# Antibody variants against a head-tail adaptor

Our target was a head-tail adaptor, a type of protein that helps join a bacteriophage's head to its tail. The site covered several strands, neighbouring loops and the amino terminus.

The target sequence was: MSTFTILKYDKTGKRNSLGQIIHDFQESSTFDGWIDFLGGEESNAQNAITADSTHIIITFETSLEISISDRVRFKDRDYEVTYVDNPMELDDHLEIFLKAVG

The starting antibody Fv was: VH: EVQLVESGGGLVQPGRSLRLSCTASGFTFSNEIMSWVRQAPGKGLEWVAEIVPKKLFLHTEYAESVKGRFTISRDDSKSIVYLQMNSLRTEDTALYYCTRGTARKRSGETRRYFFMDVWGKGTTVTVSS VL: DIQMTQSPSSVSASVGDRVTITCRASQSISYSLNWYQQKPGKAPKLLIYAADELESGVPSRFSGSGSGTDFTLTISSLQPEDFASYFCQQSLESPYTFGGGTKVEME

The predicted pose of the binder on its target:
């Protein structure tokens, strides 16, 4: 089990040379889970969003505030959240689908 | 009654293999995270490996000291977790415990915290020439 | 990897004494700290999970406290059955590392 950081797009408190507030992905909170590749054998996506995904995180933190507008940081790599699923709405675990950033 | 019973330990030479088994009863095995934890004679506890349920894609993790040599697996139909130990070394000599992992909330929180609530009695592995 | 430093390594005590065991993590682990008791020749038994949550069936003389990096297990009035070894464990992330243990023995 590993620790992941949620990044939320928000004001940085800094300004550019034109005095405009800079917005960027900011570290917000952390959560625990397991990360795996969605490789060849795991890449059988059910829809286009999951087909673009490269990784999945599984977590027991079912009330986690995470959405497709967020990113996840792990071991100095950032991932876009492509989909968040609560399978059958059972509140047992979350499946967080990810795509590596750039 | 919730129970974990380990078996398959013994005396083996370095470089040989053993397979440990842990038979679970008294709970829904297919939903639970299972681990192996070992304790060398007169020493502390060392986590070895974990395997999550199939619904969590059977994710496995290993201690660095055993990675590439040990394989954890599970058979949900028999309620058994296995530890295949290949290329055994003298430093693998220990009592091997099977454990059940679970997660619970703290009062007033929504976050769950992981711990090992059930332990077996252990099975002894001795690696000696 | 998160290292767990447990102290003392042993303590000599008498029945009725208050015993305090400390555990320090090399980085913040929030409340992800568990305490286990191990009697000679027996498997570890969970006492406390999530820093301060008492497991069912564990006597109320056991209590845990702390968060972040510094944690304490307290036995308020030592009983004869409490002579054992005690281990902390961080469970924030794998490898789930244990403290080196504290042996509580009869004075």
């Amino acid at each position: 089990m590993s620790t992941f950081t949620i990044l939320k797009y928000d004001k940085t408190g800094k300004r550019n040379s034109l005095g405009q507030i800079i917005h960027d992905f900011q570290e917000s909170s952390t959560f625990d889970g397991w990360i795996d590749f969605l490789g060849g054998e795991e890449s059988n996506a059910q829809n286009a969003i999951t087909a673009d995904s490269t990784h999945i995180i599984i977590t027991f933190e079912t009330s986690l505030e995470i959405s497709i507008s967020d990113r996840v940081r792990f071991k100095d790599r950032d991932y876009e959240v492509t989909y968040v699923d609560n399978p059958m709405e059972l509140d047992d675990h979350l499946e967080i689908f990810l795509k590596a950033v750039g | 009654e919730v129970q974990l019973v380990e078996s398959g330990g013994g005396l083996v030479q370095p470089g040989r293999s053993l397979r440990l088994s842990c038979t679970a009863s008294g709970f829904t095995f297919s939903n639970e995270i299972m681990s192996w934890v070992r304790q060398a004679p007169g020493k502390g506890l060392e986590w070895v490996a974990e395997i999550v349920p199939k619904k969590l894609f059977l994710h496995t993790e290993y201690a660095e000291s055993v990675k590439g040599r040990f394989t954890i697996s599970r058979d949900d139909s028999k309620s058994i977790v296995y530890l295949q130990m290949n290329s055994l070394r003298t430093e693998d000599t220990a009592l091997y415990y099977c454990t059940r992992g679970t997660a619970r909330k703290r009062s007033g929180e929504t976050r769950r915290y992981f711990f090992m609530d059930v332990w077996g009695k252990g099975t002894t592995v001795t690696v000696s020439s | 990897d998160i290292q767990m430093t447990q102290s003392p390594s042993s303590v000599s005590a008498s029945v009725g004494d208050r015993v305090t065991i400390t555990c320090r993590a090399s980085q913040s682990i929030s409340y992800s700290l568990n305490w286990y008791q191990q009697k000679p020749g027996k498997a570890p038994k969970l006492l406390i999970y999530a820093a301060d949550e008492l497991e069912s069936g564990v006597p109320s003389r056991f209590s845990g406290s702390g968060s972040g990096t510094d944690f304490t297990l307290t036995i308020s009035s030592l009983q004869p059955e409490d002579f054992a070894s005690y281990f902390c464990q961080q469970s924030l992330e794998s490898p789930y590392t244990f403290g080196g243990g504290t042996k509580v023995e009869m004075e």

Numbering runs sequentially along each chain, and antibody residues are labelled heavy-chain or light-chain. All structures and binding effects were computed, so experiments might show something different. Each design added a mutation to the best sequence so far, which we will call the template.

## Heavy-chain F114L

We begin in CDR-H3, where heavy-chain F114 rested against target M1. According to the prediction, the F114L variant bound far better than the starting design, and it became the template.

The leucine held no steady target contact, but heavy-chain R112 gained a hydrogen bond to the backbone of target D92. Perhaps removing the ring let the loop settle more favorably.

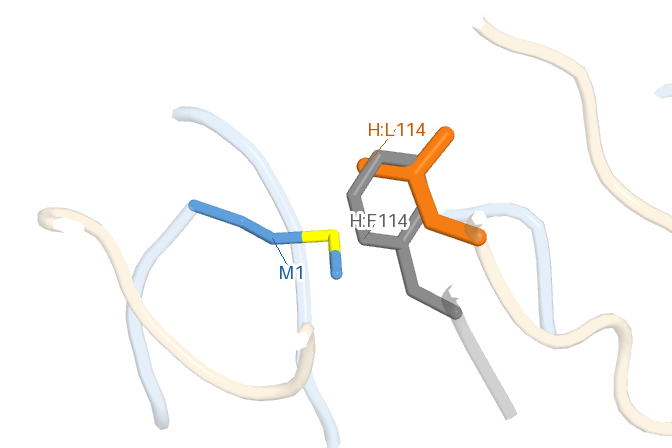
Heavy-chain F114L is shown near target M1, with the old side chain gray, the new one orange and the target blue. These views use one predicted model apiece and draw its polar contacts as dashes; a bond that most other predictions lack is treated as absent in the text.

## Light-chain E93T

In CDR-L3, light-chain E93 lay against target S2 and hydrogen-bonded to target T3. With threonine there, predicted binding was about equivalent, and the template stayed. The packing survived while the hydrogen bond disappeared, suggesting that this bond contributed little.

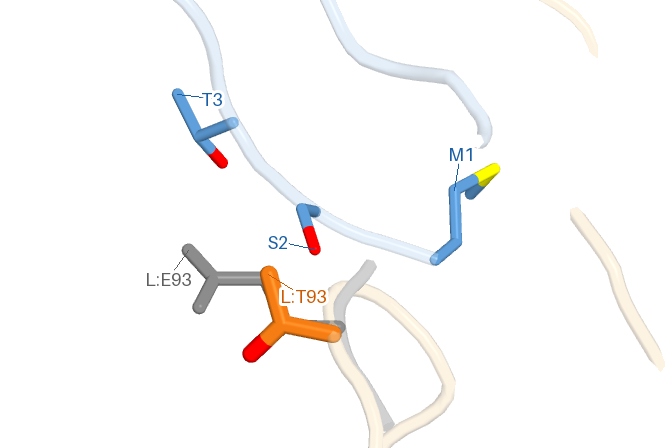
Light-chain E93T is shown with target M1, S2 and T3.

## Light-chain Y96L

Further along that loop, light-chain Y96 packed against target M1 and hydrogen-bonded to its backbone. Modelling Y96L suggested poorer binding, so the tyrosine was kept.

Leucine made no lasting contact, and hydrogen bonds also vanished between heavy-chain E61 and the target M1 backbone, and between light-chain E93 and target T3. The tyrosine probably helped position the target's amino terminus.

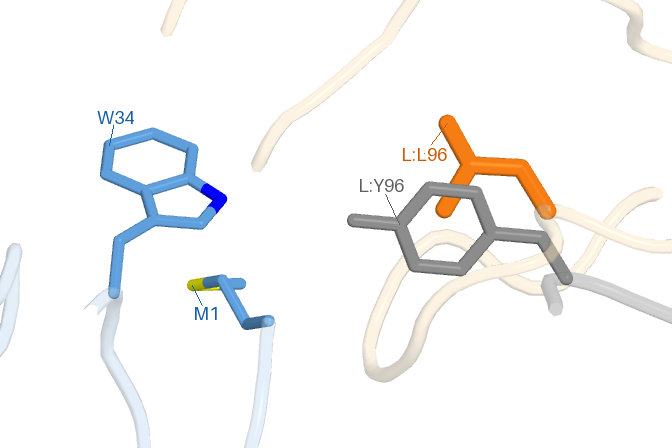
Light-chain Y96L is shown with target M1 and W34.

## Light-chain S94T

Light-chain S94, also in CDR-L3, hydrogen-bonded to the target M1 backbone through its own backbone and its side chain. The S94T variant was expected to bind less tightly than the template and was set aside.

Threonine kept only the backbone bond, although heavy-chain H59 gained a bond to the backbone of target I35. The added methyl group may have turned the hydroxyl away from its partner.

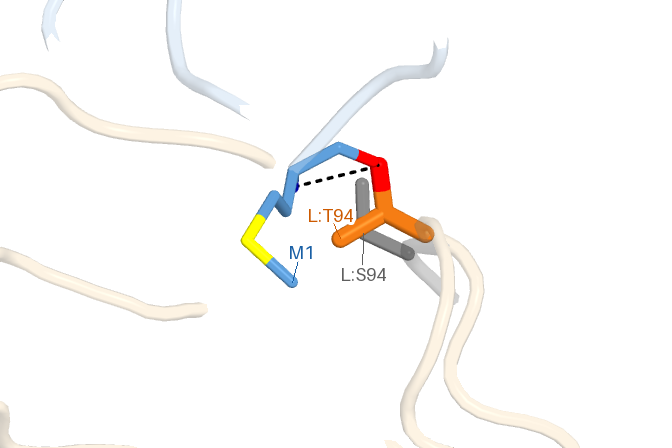
Light-chain S94T is shown beside target M1.

## Heavy-chain V52L

Over in CDR-H2, heavy-chain V52 sat against target W34. The prediction had V52L binding better than the template, and this mutation was carried forward.

Leucine met the same tryptophan, and heavy-chain E61, in the framework, now packed there too. A slightly longer aliphatic side chain plausibly filled the space beside the indole ring more snugly.

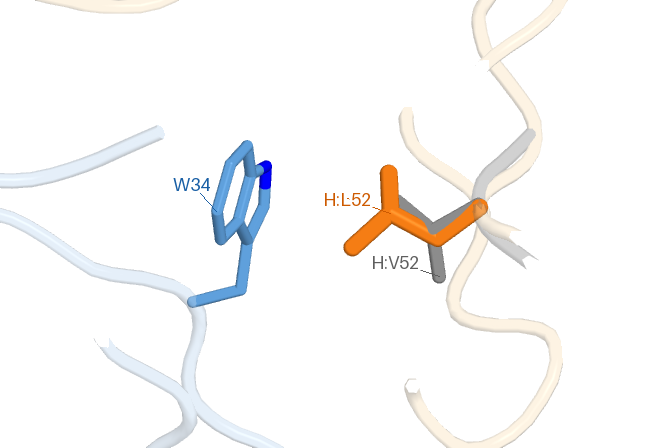
Heavy-chain V52L is shown beside target W34.

## Heavy-chain H59K

In the same loop, heavy-chain H59 contacted target W34 and D36, hydrogen-bonding to the latter. Set against the template, H59K came out worse in the computation and was dropped.

Lysine still reached both residues but lost the hydrogen bond. A positive charge near an aspartate apparently could not replace the geometry of the histidine ring, even with a new salt bridge between heavy-chain R112 and target D92.

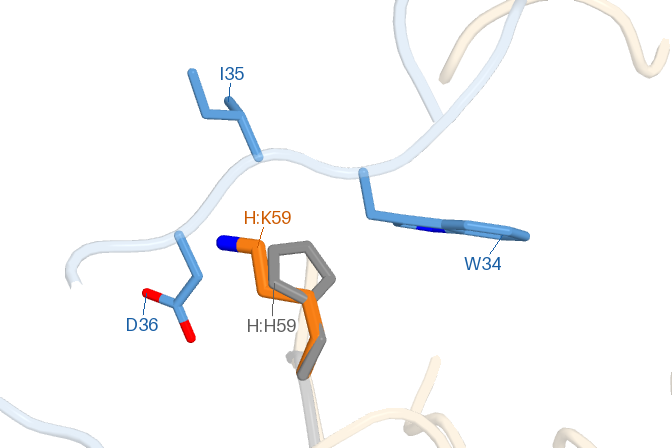
Heavy-chain H59K is shown with target W34, I35 and D36.

## Heavy-chain L52Y

This design put tyrosine in place of heavy-chain L52, which lay against target W34. The calculation suggested far poorer binding, and leucine stayed.

No reliable bound arrangement emerged, so we cannot describe new contacts. One possibility is that a space able to accept valine or leucine could not hold a large, rigid ring.

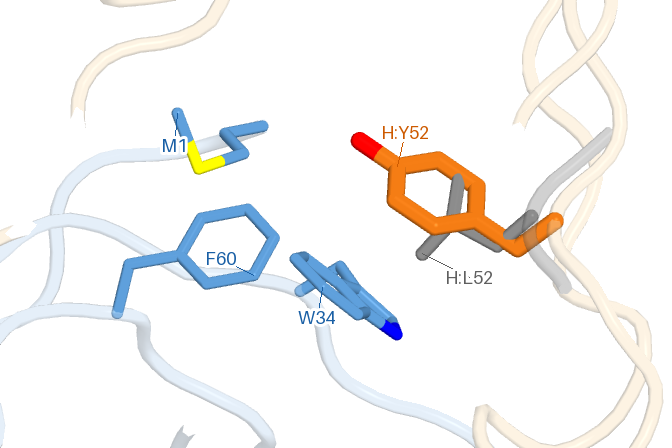
Heavy-chain L52Y is shown with target M1, W34 and F60.

## Heavy-chain R111I

Back in CDR-H3, heavy-chain R111 formed a salt bridge with target D32 and leaned on target E61. The R111I variant was predicted to bind less tightly than the template and was not kept.

Isoleucine lost the bridge and only grazed target E61, though heavy-chain R112 gained a salt bridge to target D92. This acidic patch likely suited a long, positive side chain better than a hydrocarbon.

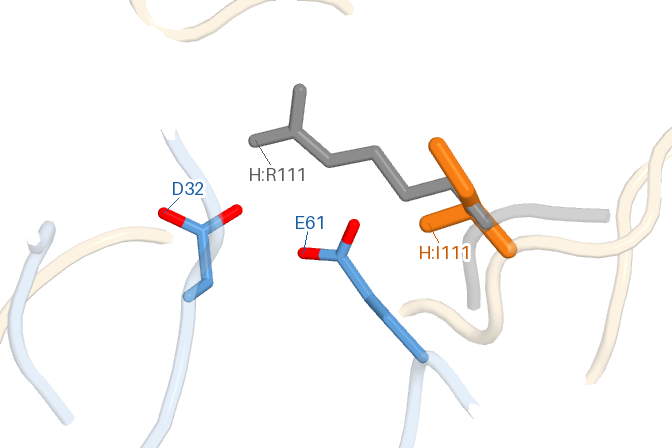
Heavy-chain R111I is shown with target D32 and E61.

## Light-chain E93A

Here alanine replaced light-chain E93, the hydrogen-bond partner of target T3. According to the prediction, the variant bound about as well as the template, which stood unchanged.

Alanine merely brushed target M1. Like threonine, it gave up the bond at no evident cost, perhaps because water could satisfy those polar groups equally well.

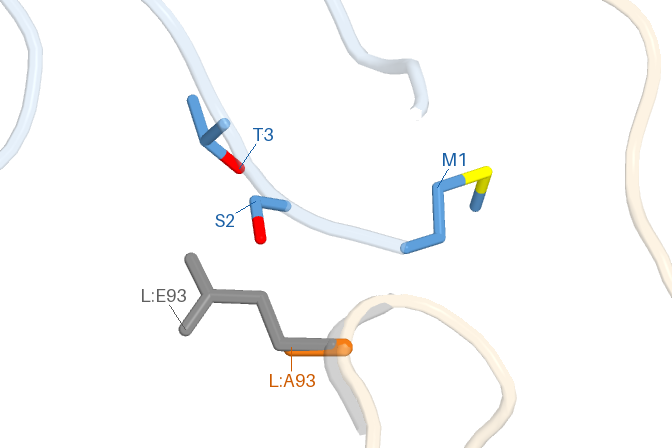
Light-chain E93A is shown with target M1, S2 and T3.

## Heavy-chain F57Y

Heavy-chain F57, in CDR-H2, lay across the target strand residues I56, I58 and E95. The computed comparison put F57Y roughly level with the template, so phenylalanine remained.

Tyrosine preserved the packing and added a hydrogen bond to target E95. That bond may only have repaid the cost of stripping water from the hydroxyl and carboxylate.

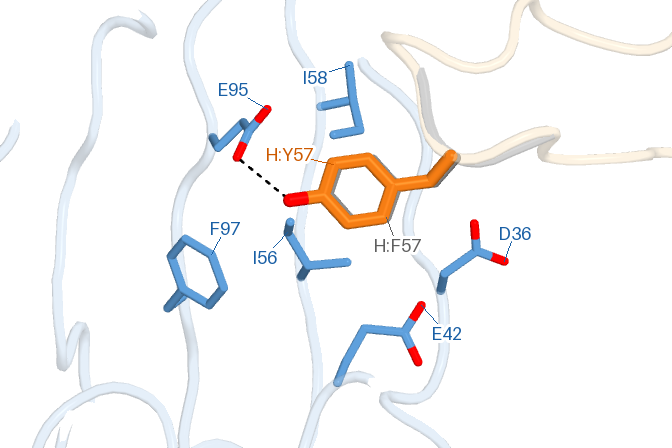
Heavy-chain F57Y is shown among target residues including I56, I58 and E95.

## Heavy-chain T110N

In CDR-H3, heavy-chain T110 hydrogen-bonded to target S63. Modelling T110N suggested essentially unchanged binding, and the template was retained.

Asparagine scarcely reached that serine, while heavy-chain L114 picked up contact with target F60. Either the bond mattered little or the new packing offset its loss.

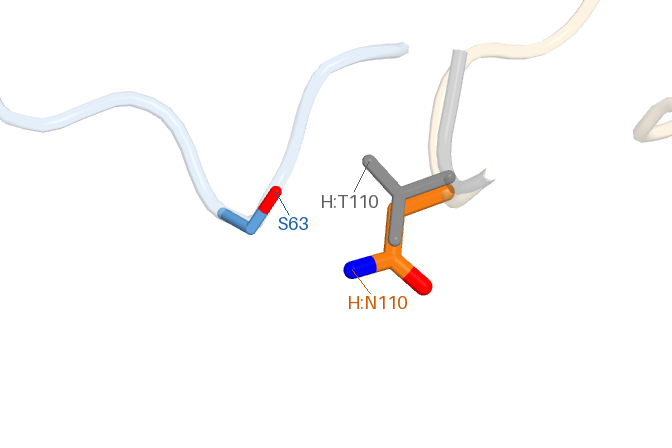
Heavy-chain T110N is shown beside target S63.

## Heavy-chain R111W

Next, tryptophan replaced heavy-chain R111, which paired with target D32 and touched target E61. This variant was expected to bind far less tightly than the template, so arginine stayed.

The complex could not be modelled with confidence, leaving the cause uncertain. Like isoleucine, tryptophan removed the positive charge, and its bulk may have added a problem of fit.

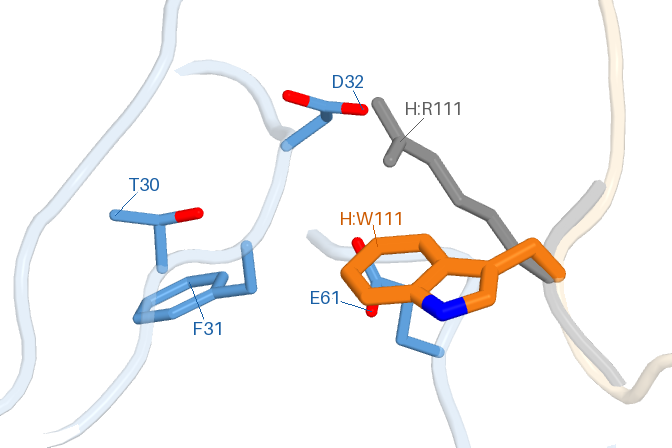
Heavy-chain R111W, laid onto the earlier design's pose, is shown with target T30, F31, D32 and E61.

## Light-chain Y96A

Light-chain Y96 held target M1 through packing and a hydrogen bond to its backbone. In the prediction, the Y96A variant bound worse than the template, and it was discarded.

Alanine had no stable target contact, and heavy-chain E61 stopped packing against target W34. Together with the leucine result, this suggested that the terminus was better served by tyrosine's reach and hydroxyl.

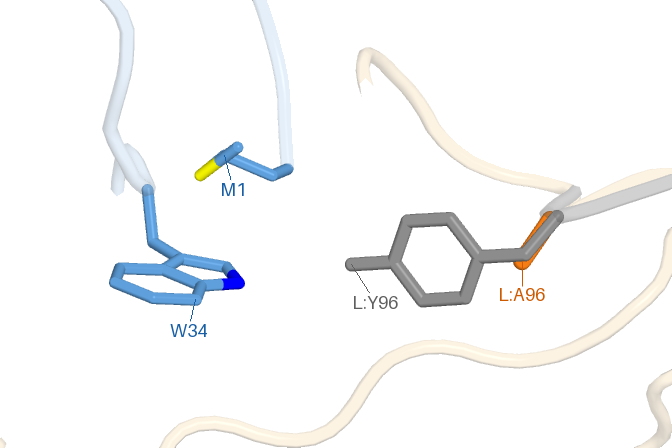
Light-chain Y96A is shown with target M1 and W34.

## Heavy-chain E50S

Heavy-chain E50, in CDR-H2, hydrogen-bonded to target W34. Compared with the template, E50S gave worse computed binding, and glutamate was kept.

Serine, probably too short, made no persistent contact, and the surroundings rearranged. Target M1 lost its packing with light-chain Y96 and its bond to the light-chain S94 side chain, while target F60 traded heavy-chain I33 for heavy-chain L114. New polar links, from heavy-chain E61 to target W34 and heavy-chain R112 to target D92, apparently did not compensate.

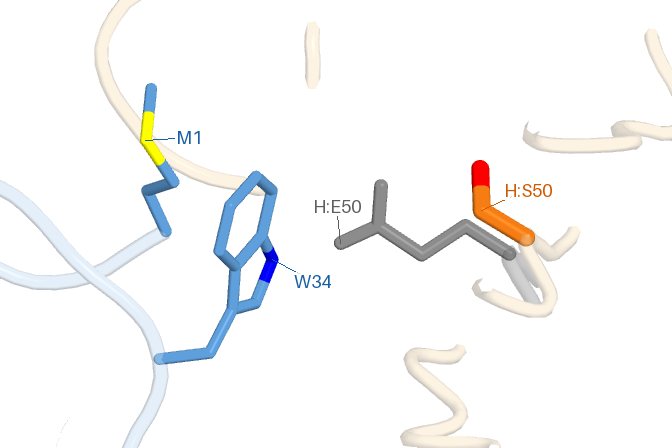
Heavy-chain E50S is shown with target M1 and W34.

## Heavy-chain L56Y

Also in CDR-H2, heavy-chain L56 nestled against target I58, F60 and H93. The L56Y variant was expected to bind about as well as the template and was not adopted.

Tyrosine kept those contacts and hydrogen-bonded to target D92, which also gained a salt bridge with heavy-chain R112. However, heavy-chain I33 lost contact with target F60, so the changes may have cancelled.

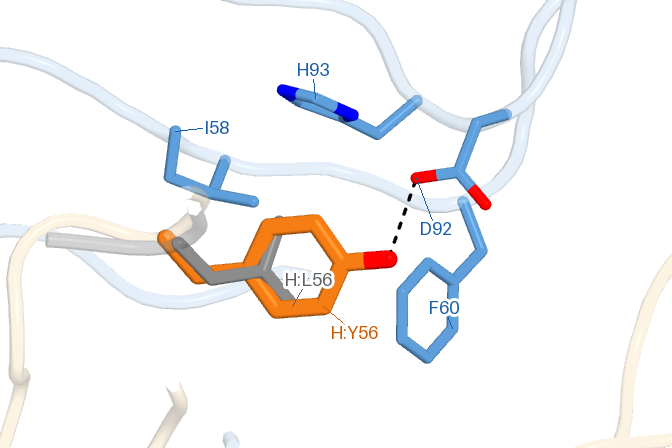
Heavy-chain L56Y is shown with target I58, F60, D92 and H93.

## Heavy-chain F57D

Aspartate then replaced heavy-chain F57, whose ring covered target I56, I58 and E95. The model predicted weaker binding than for the template, and the ring stayed.

Aspartate only skimmed the isoleucines, although heavy-chain K55 gained a backbone hydrogen bond to target H93. The likely costs were lost hydrophobic packing and a negative charge near target E95.

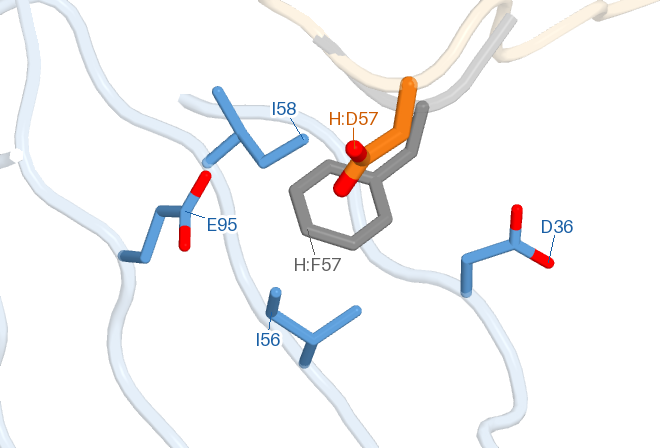
Heavy-chain F57D is shown with target D36, I56, I58 and E95.

## Heavy-chain R112F

In CDR-H3, heavy-chain R112 touched target F60 and hydrogen-bonded to the backbone of target D92. Modelling R112F suggested better binding, and this design became the template.

Phenylalanine gave up that bond but packed against target M1, D32, W34 and F60. Heavy-chain T110 gained a hydrogen bond to target E61, while heavy-chain E61 lost its packing on target W34. The ring probably suited this largely nonpolar cluster better than a charged group did.

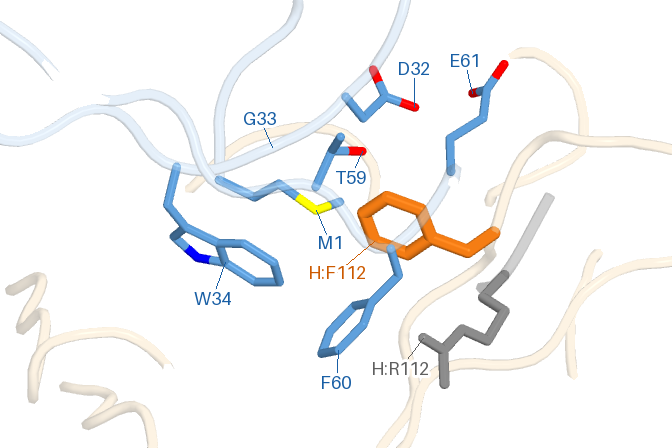
Heavy-chain R112F is shown among target residues including M1, D32, W34 and F60.

## Heavy-chain L56R

Here arginine replaced heavy-chain L56, the neighbour of target I58, F60 and H93. The computed comparison placed L56R below the template, so leucine remained.

Arginine retained the packing and added a salt bridge to target D92, so the contacts alone did not explain the result. Partly burying a charge where leucine and tyrosine were tolerated may have cost more than the bridge returned.

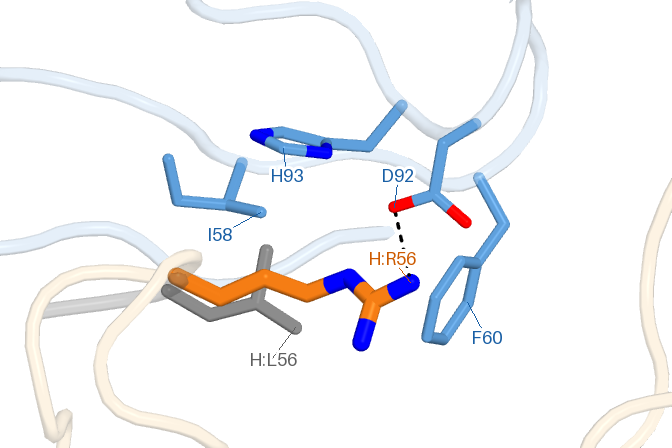
Heavy-chain L56R is shown with target I58, F60, D92 and H93.

## Heavy-chain F114L, V52L and R112F together

The best design overall carried these three mutations. It was predicted to bind far better than the start, and its interface was modelled with confidence.

Its sequence was: VH: EVQLVESGGGLVQPGRSLRLSCTASGFTFSNEIMSWVRQAPGKGLEWVAEILPKKLFLHTEYAESVKGRFTISRDDSKSIVYLQMNSLRTEDTALYYCTRGTARKRSGETRFYLFMDVWGKGTTVTVSS VL: DIQMTQSPSSVSASVGDRVTITCRASQSISYSLNWYQQKPGKAPKLLIYAADELESGVPSRFSGSGSGTDFTLTISSLQPEDFASYFCQQSLESPYTFGGGTKVEME

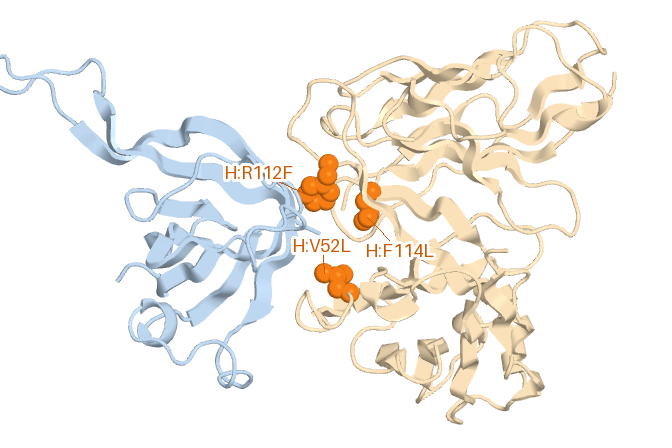
The whole final complex is shown with the target pale blue, the binder pale orange and heavy-chain V52L, R112F and F114L as orange spheres.

So what did this target want from a binder? The predictions favored well-fitted hydrophobic side chains around target M1, W34 and F60: an aromatic ring at heavy-chain 112, and leucines at heavy-chain 52 and 114, the latter touching target M1 and W34 in the final model. Nearby, they favored an uncharged packing residue at heavy-chain 56 and an aromatic one at heavy-chain 57.

Around that core, they favored particular polar partners: heavy-chain E50 for target W34, heavy-chain H59 for target D36, heavy-chain R111 for target D32, and light-chain S94 and Y96 for the target M1 backbone. Light-chain 93 and heavy-chain 110 tolerated the substitutions tried.

The changes to avoid, by these predictions, were large rings at heavy-chain 52, 111 or 114, arginine at heavy-chain 56, aspartate at heavy-chain 57, and loss of those polar partners. An extra hydrogen bond or salt bridge was not by itself enough to improve predicted binding.